User: The target is an Lrp/AsnC family transcriptional regulator from Actinomycetota.

Target sequence: MITALVFIDADVALIPEVAEQIAALDGVTEVYSVTGRIDLIAVVRVRDHDAVAEVVTLRLNKVPGVKSTETHIAFRAYSSHDLEAAFSLGG

Starting binder: GAMYRRLSPAERAEYERLEARIYREHRAEFLEEIAEARREYLEAYRRASPGDRERIERDFEAVYLVAFIRFLLKYGGPRMSNFINVVPSS

The two are predicted to dock like this:
């Protein structure tokens, strides 16, 4: 499995709708709405880099209200189940 | 977004105090959890051509930021939700 972190600039009026639509995409595990820094961050977990490109280019970038994206590939250690379990959200 | 991106001076001060408290109280756990990713980043950086090093650094900064957001949500309770929201996959 590979983890990508997609930073999203979106139309402010559409941020809730954009976040919901992106969170519904196959391979997206969660979307963060981060006050005062970046509009949205999507966490993408897929099998390989080709699947990352497919999710981002063909699906995420096409969501109405998305203005631009920047994709970062997480390091192998961050992609592990152990890292995700250790940082589990208290909610 | 303007609604999600603008904090009043008071809200910014509250966020910064909460962030600092969480880090101060739990930093050892956070540093332990990110340590392997940091080692992998340093190895990748050392092996990279000069042209790739900036990208590798930005990739680690993104990893660090998301790990830190998750860490703040873990320990920040309801007060942190005023500043960071999570939409889980459906």
């Amino acid at each position: 499995m590979i983890t990508a972190l997609v930073f999203i600039d979106a139309d402010v009026a559409l941020i809730p709708e954009v976040a919901e639509q992106i969170a519904a995409l196959d391979g997206v595990t969660e979307v963060y709405s981060v006050t005062g820094r970046i509009d949205l961050i999507a966490v993408v977990r897929v099998r390989d880099h080709d699947a990352v490109a497919e999710v981002v280019t063909l699906r995420l970038n096409k969501v109405p209200g998305v203005k631009s994206t920047e994709t970062h590939i997480a390091f192998r250690a961050y992609s592990s189940h152990d890292l995700e379990a250790a940082f589990s959200l208290g909610g | 977004g303007a609604m999600y991106r603008r904090l009043s001076p008071a809200e910014r001060a509250e966020y910064e105090r909460l962030e600092a408290r969480i880090y101060r109280e739990h930093r050892a756990e956070f540093l332990e959890e990110i340590a392997e990713a940091r080692r992998e980043y340093l190895e990748a950086y050392r092996r990279a051509s000069p042209g790739d090093r900036e990208r590798i650094e930005r990739d680690f900064e993104a990893v660090y930021l998301v790990a830190f957001i998750r860490f703040l949500l873990k320990y920040g309770g309801p007060r942190m939700s005023n500043f960071i929201n999570v939409v889980p996959s459906s």

Every structure and binding outcome here is predicted, not measured. What does E to M at position 36 of the binder do?

Expert: The predicted effect is neutral, so the parent sequence stays. In the binder's first helix, E36 only grazes target A77, and methionine finds no steady partner, so there seems little to lose or gain.

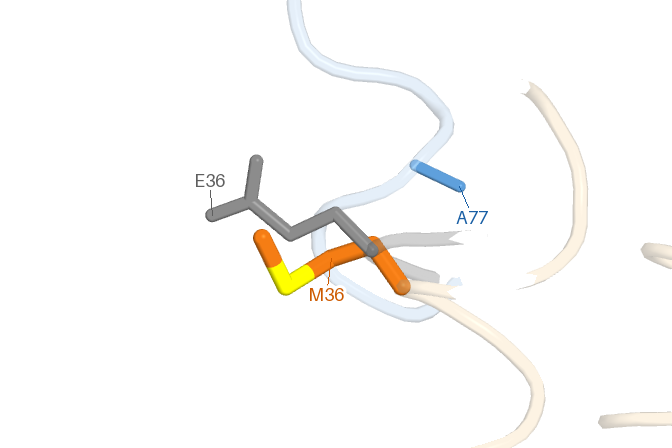
E to M at position 36 near target A77, with the old side chain gray, the new one orange and target residues blue. These views use one predicted model apiece and draw its polar contacts as dashes; the text goes by what most predictions agree on, which may be fewer bonds.

User: What about V to F at position 86?

Expert: It comes out level in the prediction and is not kept. On the binder's strand, valine lies against target Y32 and L89, while phenylalanine meets Y32 and E30, apparently an even trade.

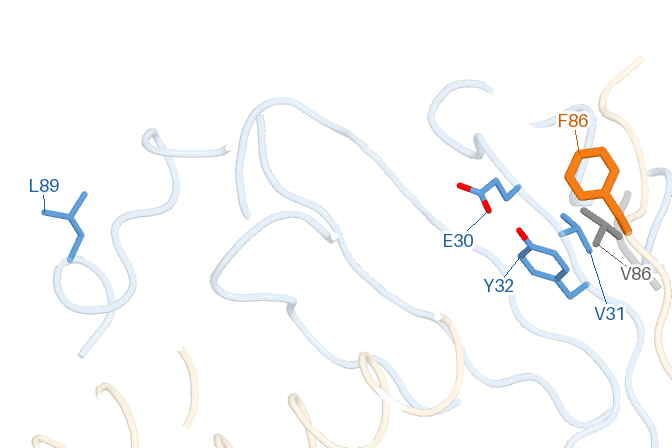
V to F at position 86, with target E30, V31, Y32 and L89.

User: And S to A at position 89?

Expert: This design comes out ahead in the prediction and becomes the parent sequence. Either loop residue rests on target T29 and forms a backbone hydrogen bond with it, so the contacts do not explain the gain.

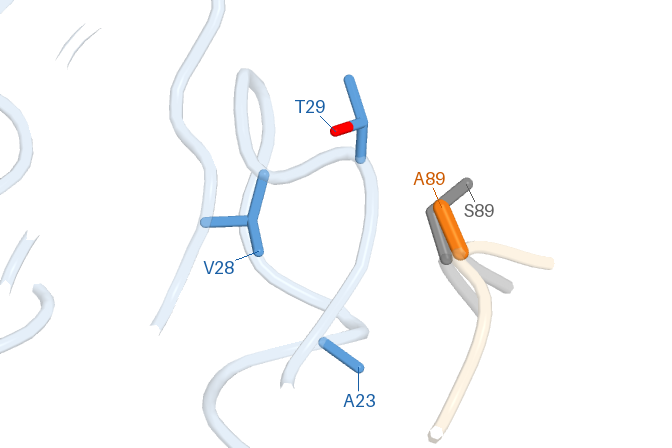
S to A at position 89, with target A23, V28 and T29.

User: How about A to D at position 2 with A to S at position 62?

Expert: The predicted effect is negative, and both are dropped. Binder position 2 merely brushes target T35 instead of R37. In the second helix, serine keeps alanine's contacts with target F7 and H72. A hydroxyl may sit poorly against those rings, but neither replacement is isolated.

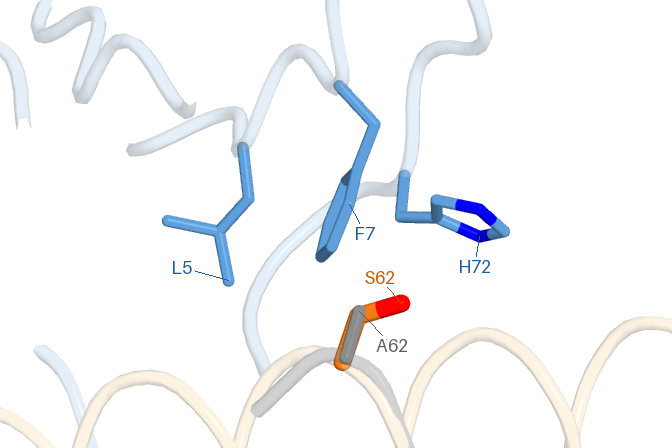
A to S at position 62, with target L5, F7 and H72.

User: What happens with R to W at position 70?

Expert: It is a far poorer predicted binder. From the second helix, arginine makes a salt bridge with target E30 and hydrogen bonds to Y32 and Y78. Tryptophan retains only Y32 as a partner, suggesting that arginine's charge and reach matter.

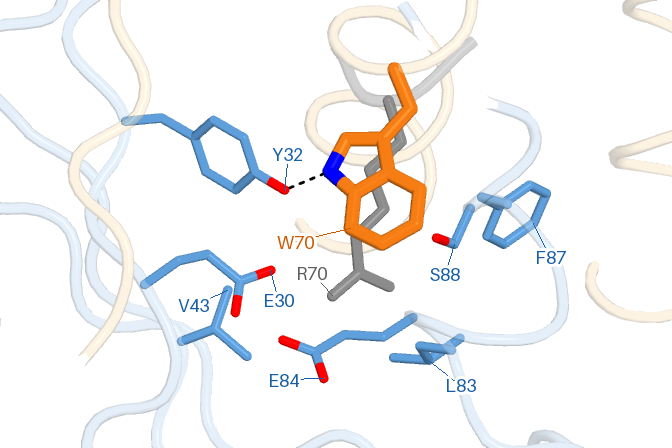
R to W at position 70, with target E30, Y32, V43 and F87 among the surrounding residues.

User: And D to P at position 59?

Expert: It falls far behind in the prediction. Aspartate hydrogen bonds to target H72 and lies against H72 and F75. The proline design cannot be placed reliably, so its contacts are unknown. Proline lacks the carboxylate and may also distort the second helix.

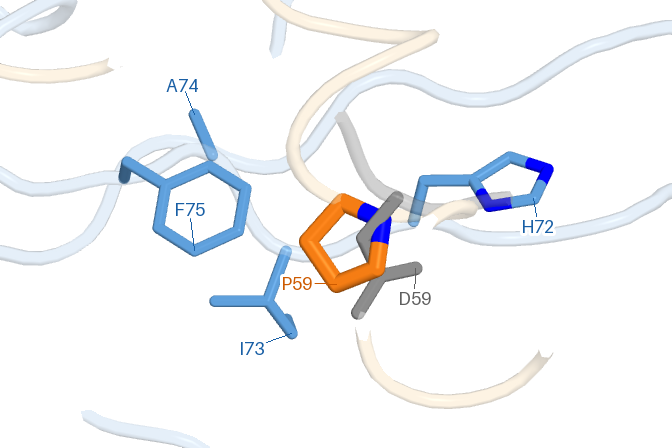
D to P at position 59, overlaid on the parent sequence's pose, with target H72, I73, A74 and F75.

User: What about Y to D at position 4 with D to S at position 59?

Expert: The pair has a negative predicted effect. Binder position 4 loses a faint contact with target G36. Serine bonds to the backbone of target I73 but gives up H72 and F75. That loss is a plausible cause, though either replacement could contribute.

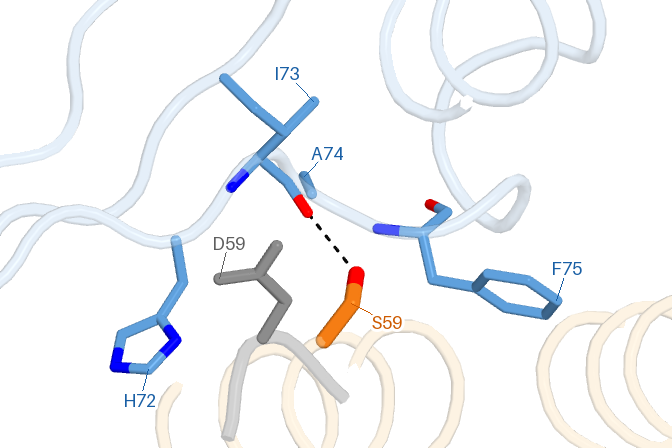
D to S at position 59, with target H72, I73, A74 and F75.

User: How does L to I at position 73 fare?

Expert: It is a poorer predicted binder. Both side chains meet target Y32, but the binder shifts on the target. Isoleucine branches closer to the backbone, which may fit this helical site less well.

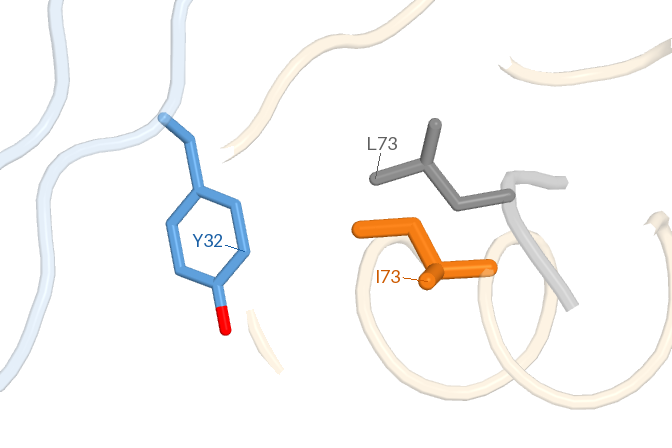
L to I at position 73, with target Y32.

User: And Y to T at position 4?

Expert: The prediction is essentially unchanged, and the parent sequence stays. Threonine loses tyrosine's light touch on target G36, and binder F83 loses a hydrogen bond to target T35. Neither seems essential.

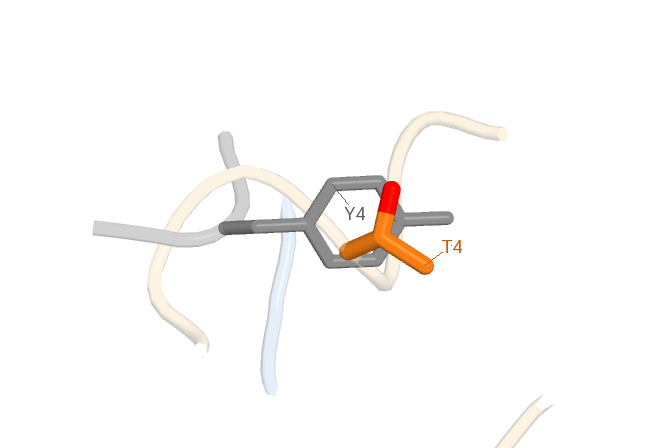
Y to T at position 4, with the old binder overlaid on the new pose.

User: What does D to V at position 59 do?

Expert: The predicted effect is strongly negative. Valine still touches target F75 but loses H72, and binder E40 loses its bonds to the target backbone. Together with the proline and serine designs, this suggests that aspartate's bond to target H72 matters.

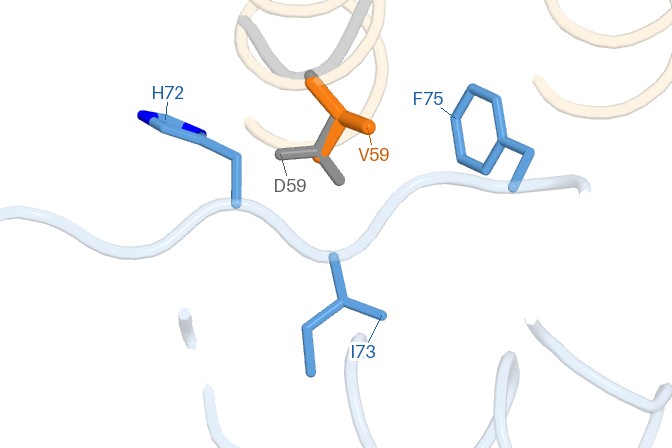
D to V at position 59, with the old binder overlaid on the new pose beside target H72, I73 and F75.

User: How about I to L at position 56?

Expert: This is a better predicted binder and becomes the parent sequence. Both residues lean on target F75 from the second helix. The contacts show no difference, but leucine generally suits helices better and may fit the ring more comfortably.

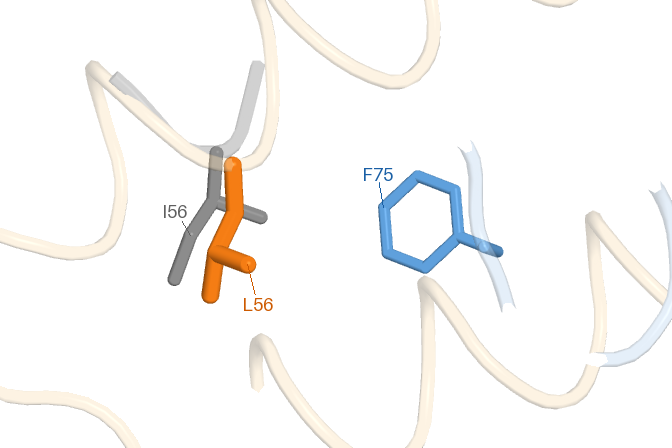
I to L at position 56, with target F75.

User: And A to V at position 62?

Expert: It comes out far behind in the prediction. Alanine tucks against target F7 and H72, whereas the valine design has no dependable placement. Given the serine design too, there may be room for little more than a methyl group.

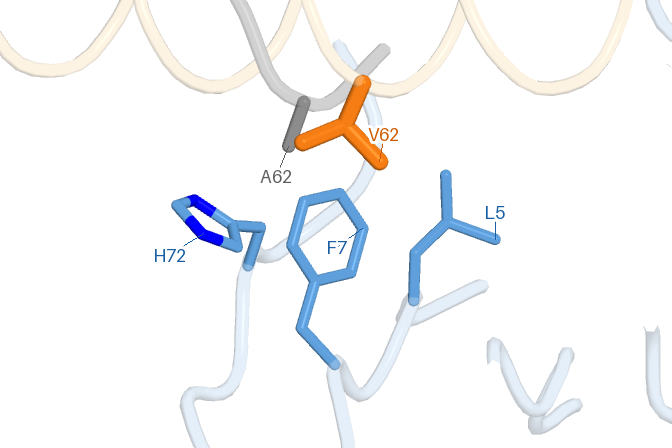
A to V at position 62, with target L5, F7 and H72.

User: What about V to I at position 63?

Expert: It is a much poorer predicted binder. In the second helix, valine contacts target L5, A74 and Y78, and isoleucine exchanges Y78 for F87. The binder shifts, and its E40 loses hydrogen bonds to the backbone of target R76 and A77. The larger branched shape may fit badly.

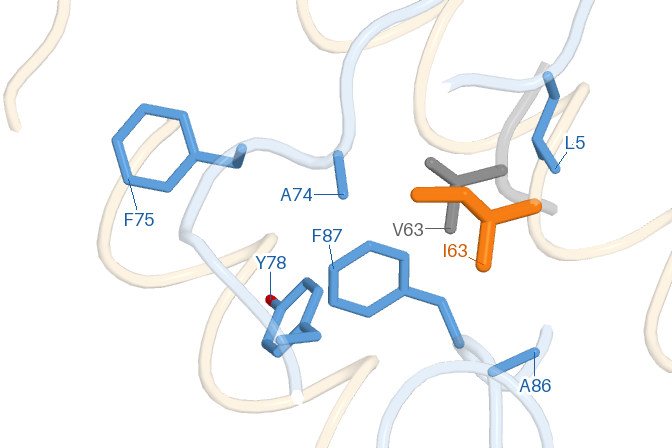
V to I at position 63, with target L5, A74, F75, Y78, A86 and F87.

User: And V to E at position 63 with N to H at position 85?

Expert: The predicted effect is positive, and both enter the parent sequence. Glutamate keeps valine's partners, adds target F75, and hydrogen bonds to Y78 and the backbone of F75 and R76. Unlike isoleucine, it has a flexible stem and a tip that can accept bonds from backbone amides. On the binder's strand, histidine preserves the backbone pairing with target S33 and adds a bond to T35.

Elsewhere, binder E16 gains a salt bridge with target R37, while binder E40 lets go of target R76 and A77. Neither replacement can be credited alone.

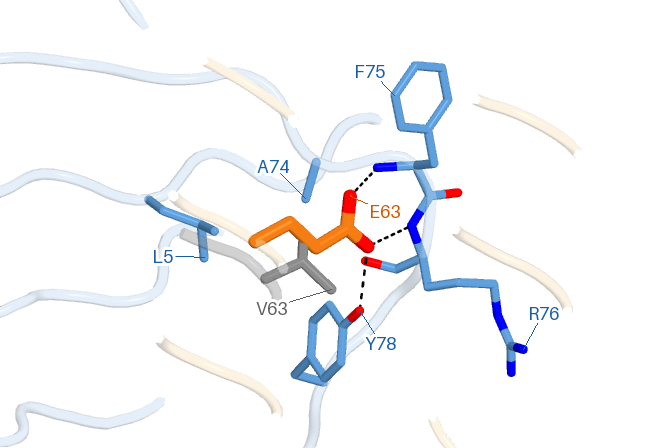
V to E at position 63, with target L5, A74, F75, R76 and Y78.

User: What of Y to F at position 41 with K to R at position 74?

Expert: The design comes out level in the prediction and is not kept. Either ring at binder position 41 meets target F75, so the hydroxyl looks dispensable. Binder position 74 only skims the target, at L83 and A86 before and L89 after.

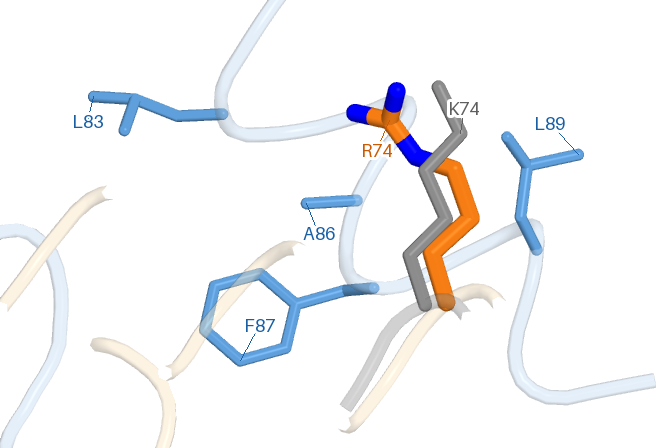
K to R at position 74, with target L83, A86, F87 and L89.

User: How does A to D at position 37 fare?

Expert: It comes out behind in the prediction. Both residues touch target R76 from the first helix, but aspartate forms no salt bridge. Binder E63 loses its contact with target L5 and its bond to Y78, and binder Y15 loses target V34. The added charge may unsettle the nearby glutamate.

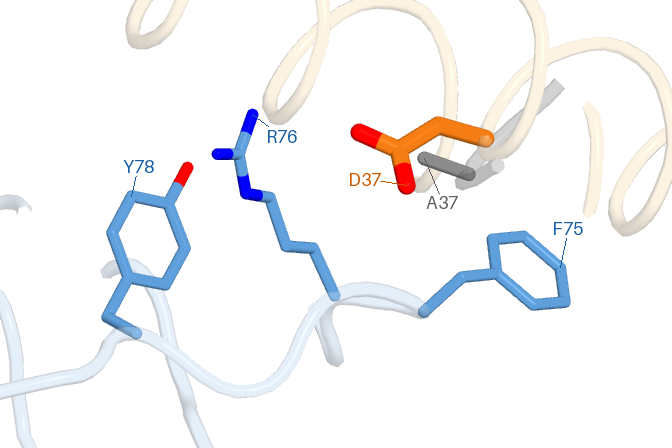
A to D at position 37, with target F75, R76 and Y78.

User: And R to K at position 5 with L to M at position 56?

Expert: The predicted effect is neutral, so neither is carried forward. Binder position 5 remains at the fringe, near target G36. Methionine covers target F75 as leucine does, and both lack isoleucine's branch beside the backbone, which may suit this site.

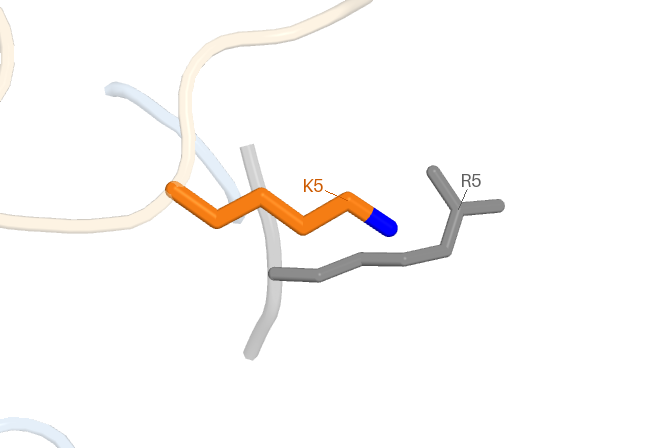
R to K at position 5, with the old binder overlaid on the new pose.

User: What about R to D at position 24?

Expert: Predicted binding is about the same, and the parent sequence stays. Neither residue holds a target contact from this spot in the first helix. The salt bridge from binder E16 to target R37 disappears at no evident cost.

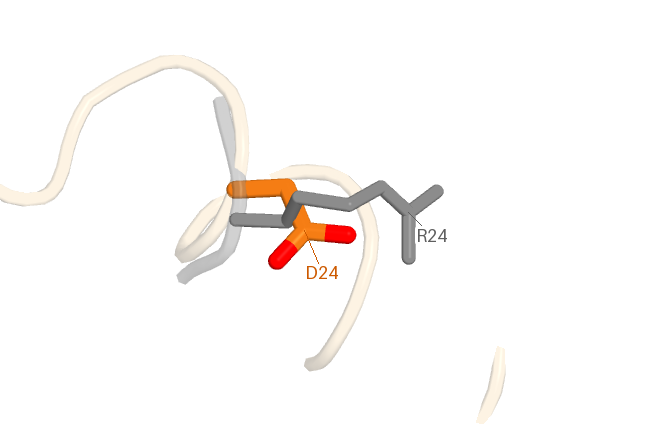
R to D at position 24.

User: Which design is best overall?

Expert: It combines I to L at position 56, V to E at position 63, N to H at position 85 and S to A at position 89. It is a far better predicted binder than the start, with a confidently modelled interface.

Final binder: GAMYRRLSPAERAEYERLEARIYREHRAEFLEEIAEARREYLEAYRRASPGDRERLERDFEAEYLVAFIRFLLKYGGPRMSNFIHVVPAS

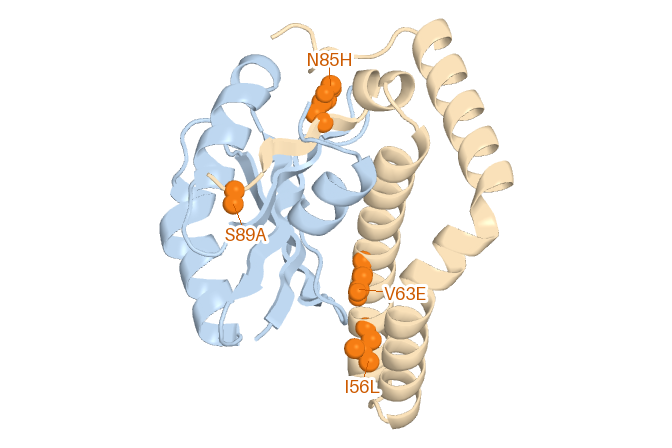
The whole final complex, with the target pale blue, the binder pale orange and side chains that differ from the start as orange spheres.

User: What does this target want from a binder?

Expert: The predictions favor a closely fitted second helix, with aspartate at 59 for target H72, a small alanine at 62 against target F7 and H72, and arginine at 70 for target E30 and Y32. Leucines at 56 and 73 suit target F75 and Y32, respectively. Glutamate at 63, reaching the target backbone, is favored in combination with histidine at 85. The binder's strand and tail pair through their backbone with target S33, V31 and T29, with alanine preferred to serine at binder position 89.

The predictions disfavor branching beside the backbone at 56, 59, 62 and 73, isoleucine at 63, proline at 59, tryptophan at 70 and aspartate at 37. Replacements at peripheral positions such as 24 and 36 make little predicted difference.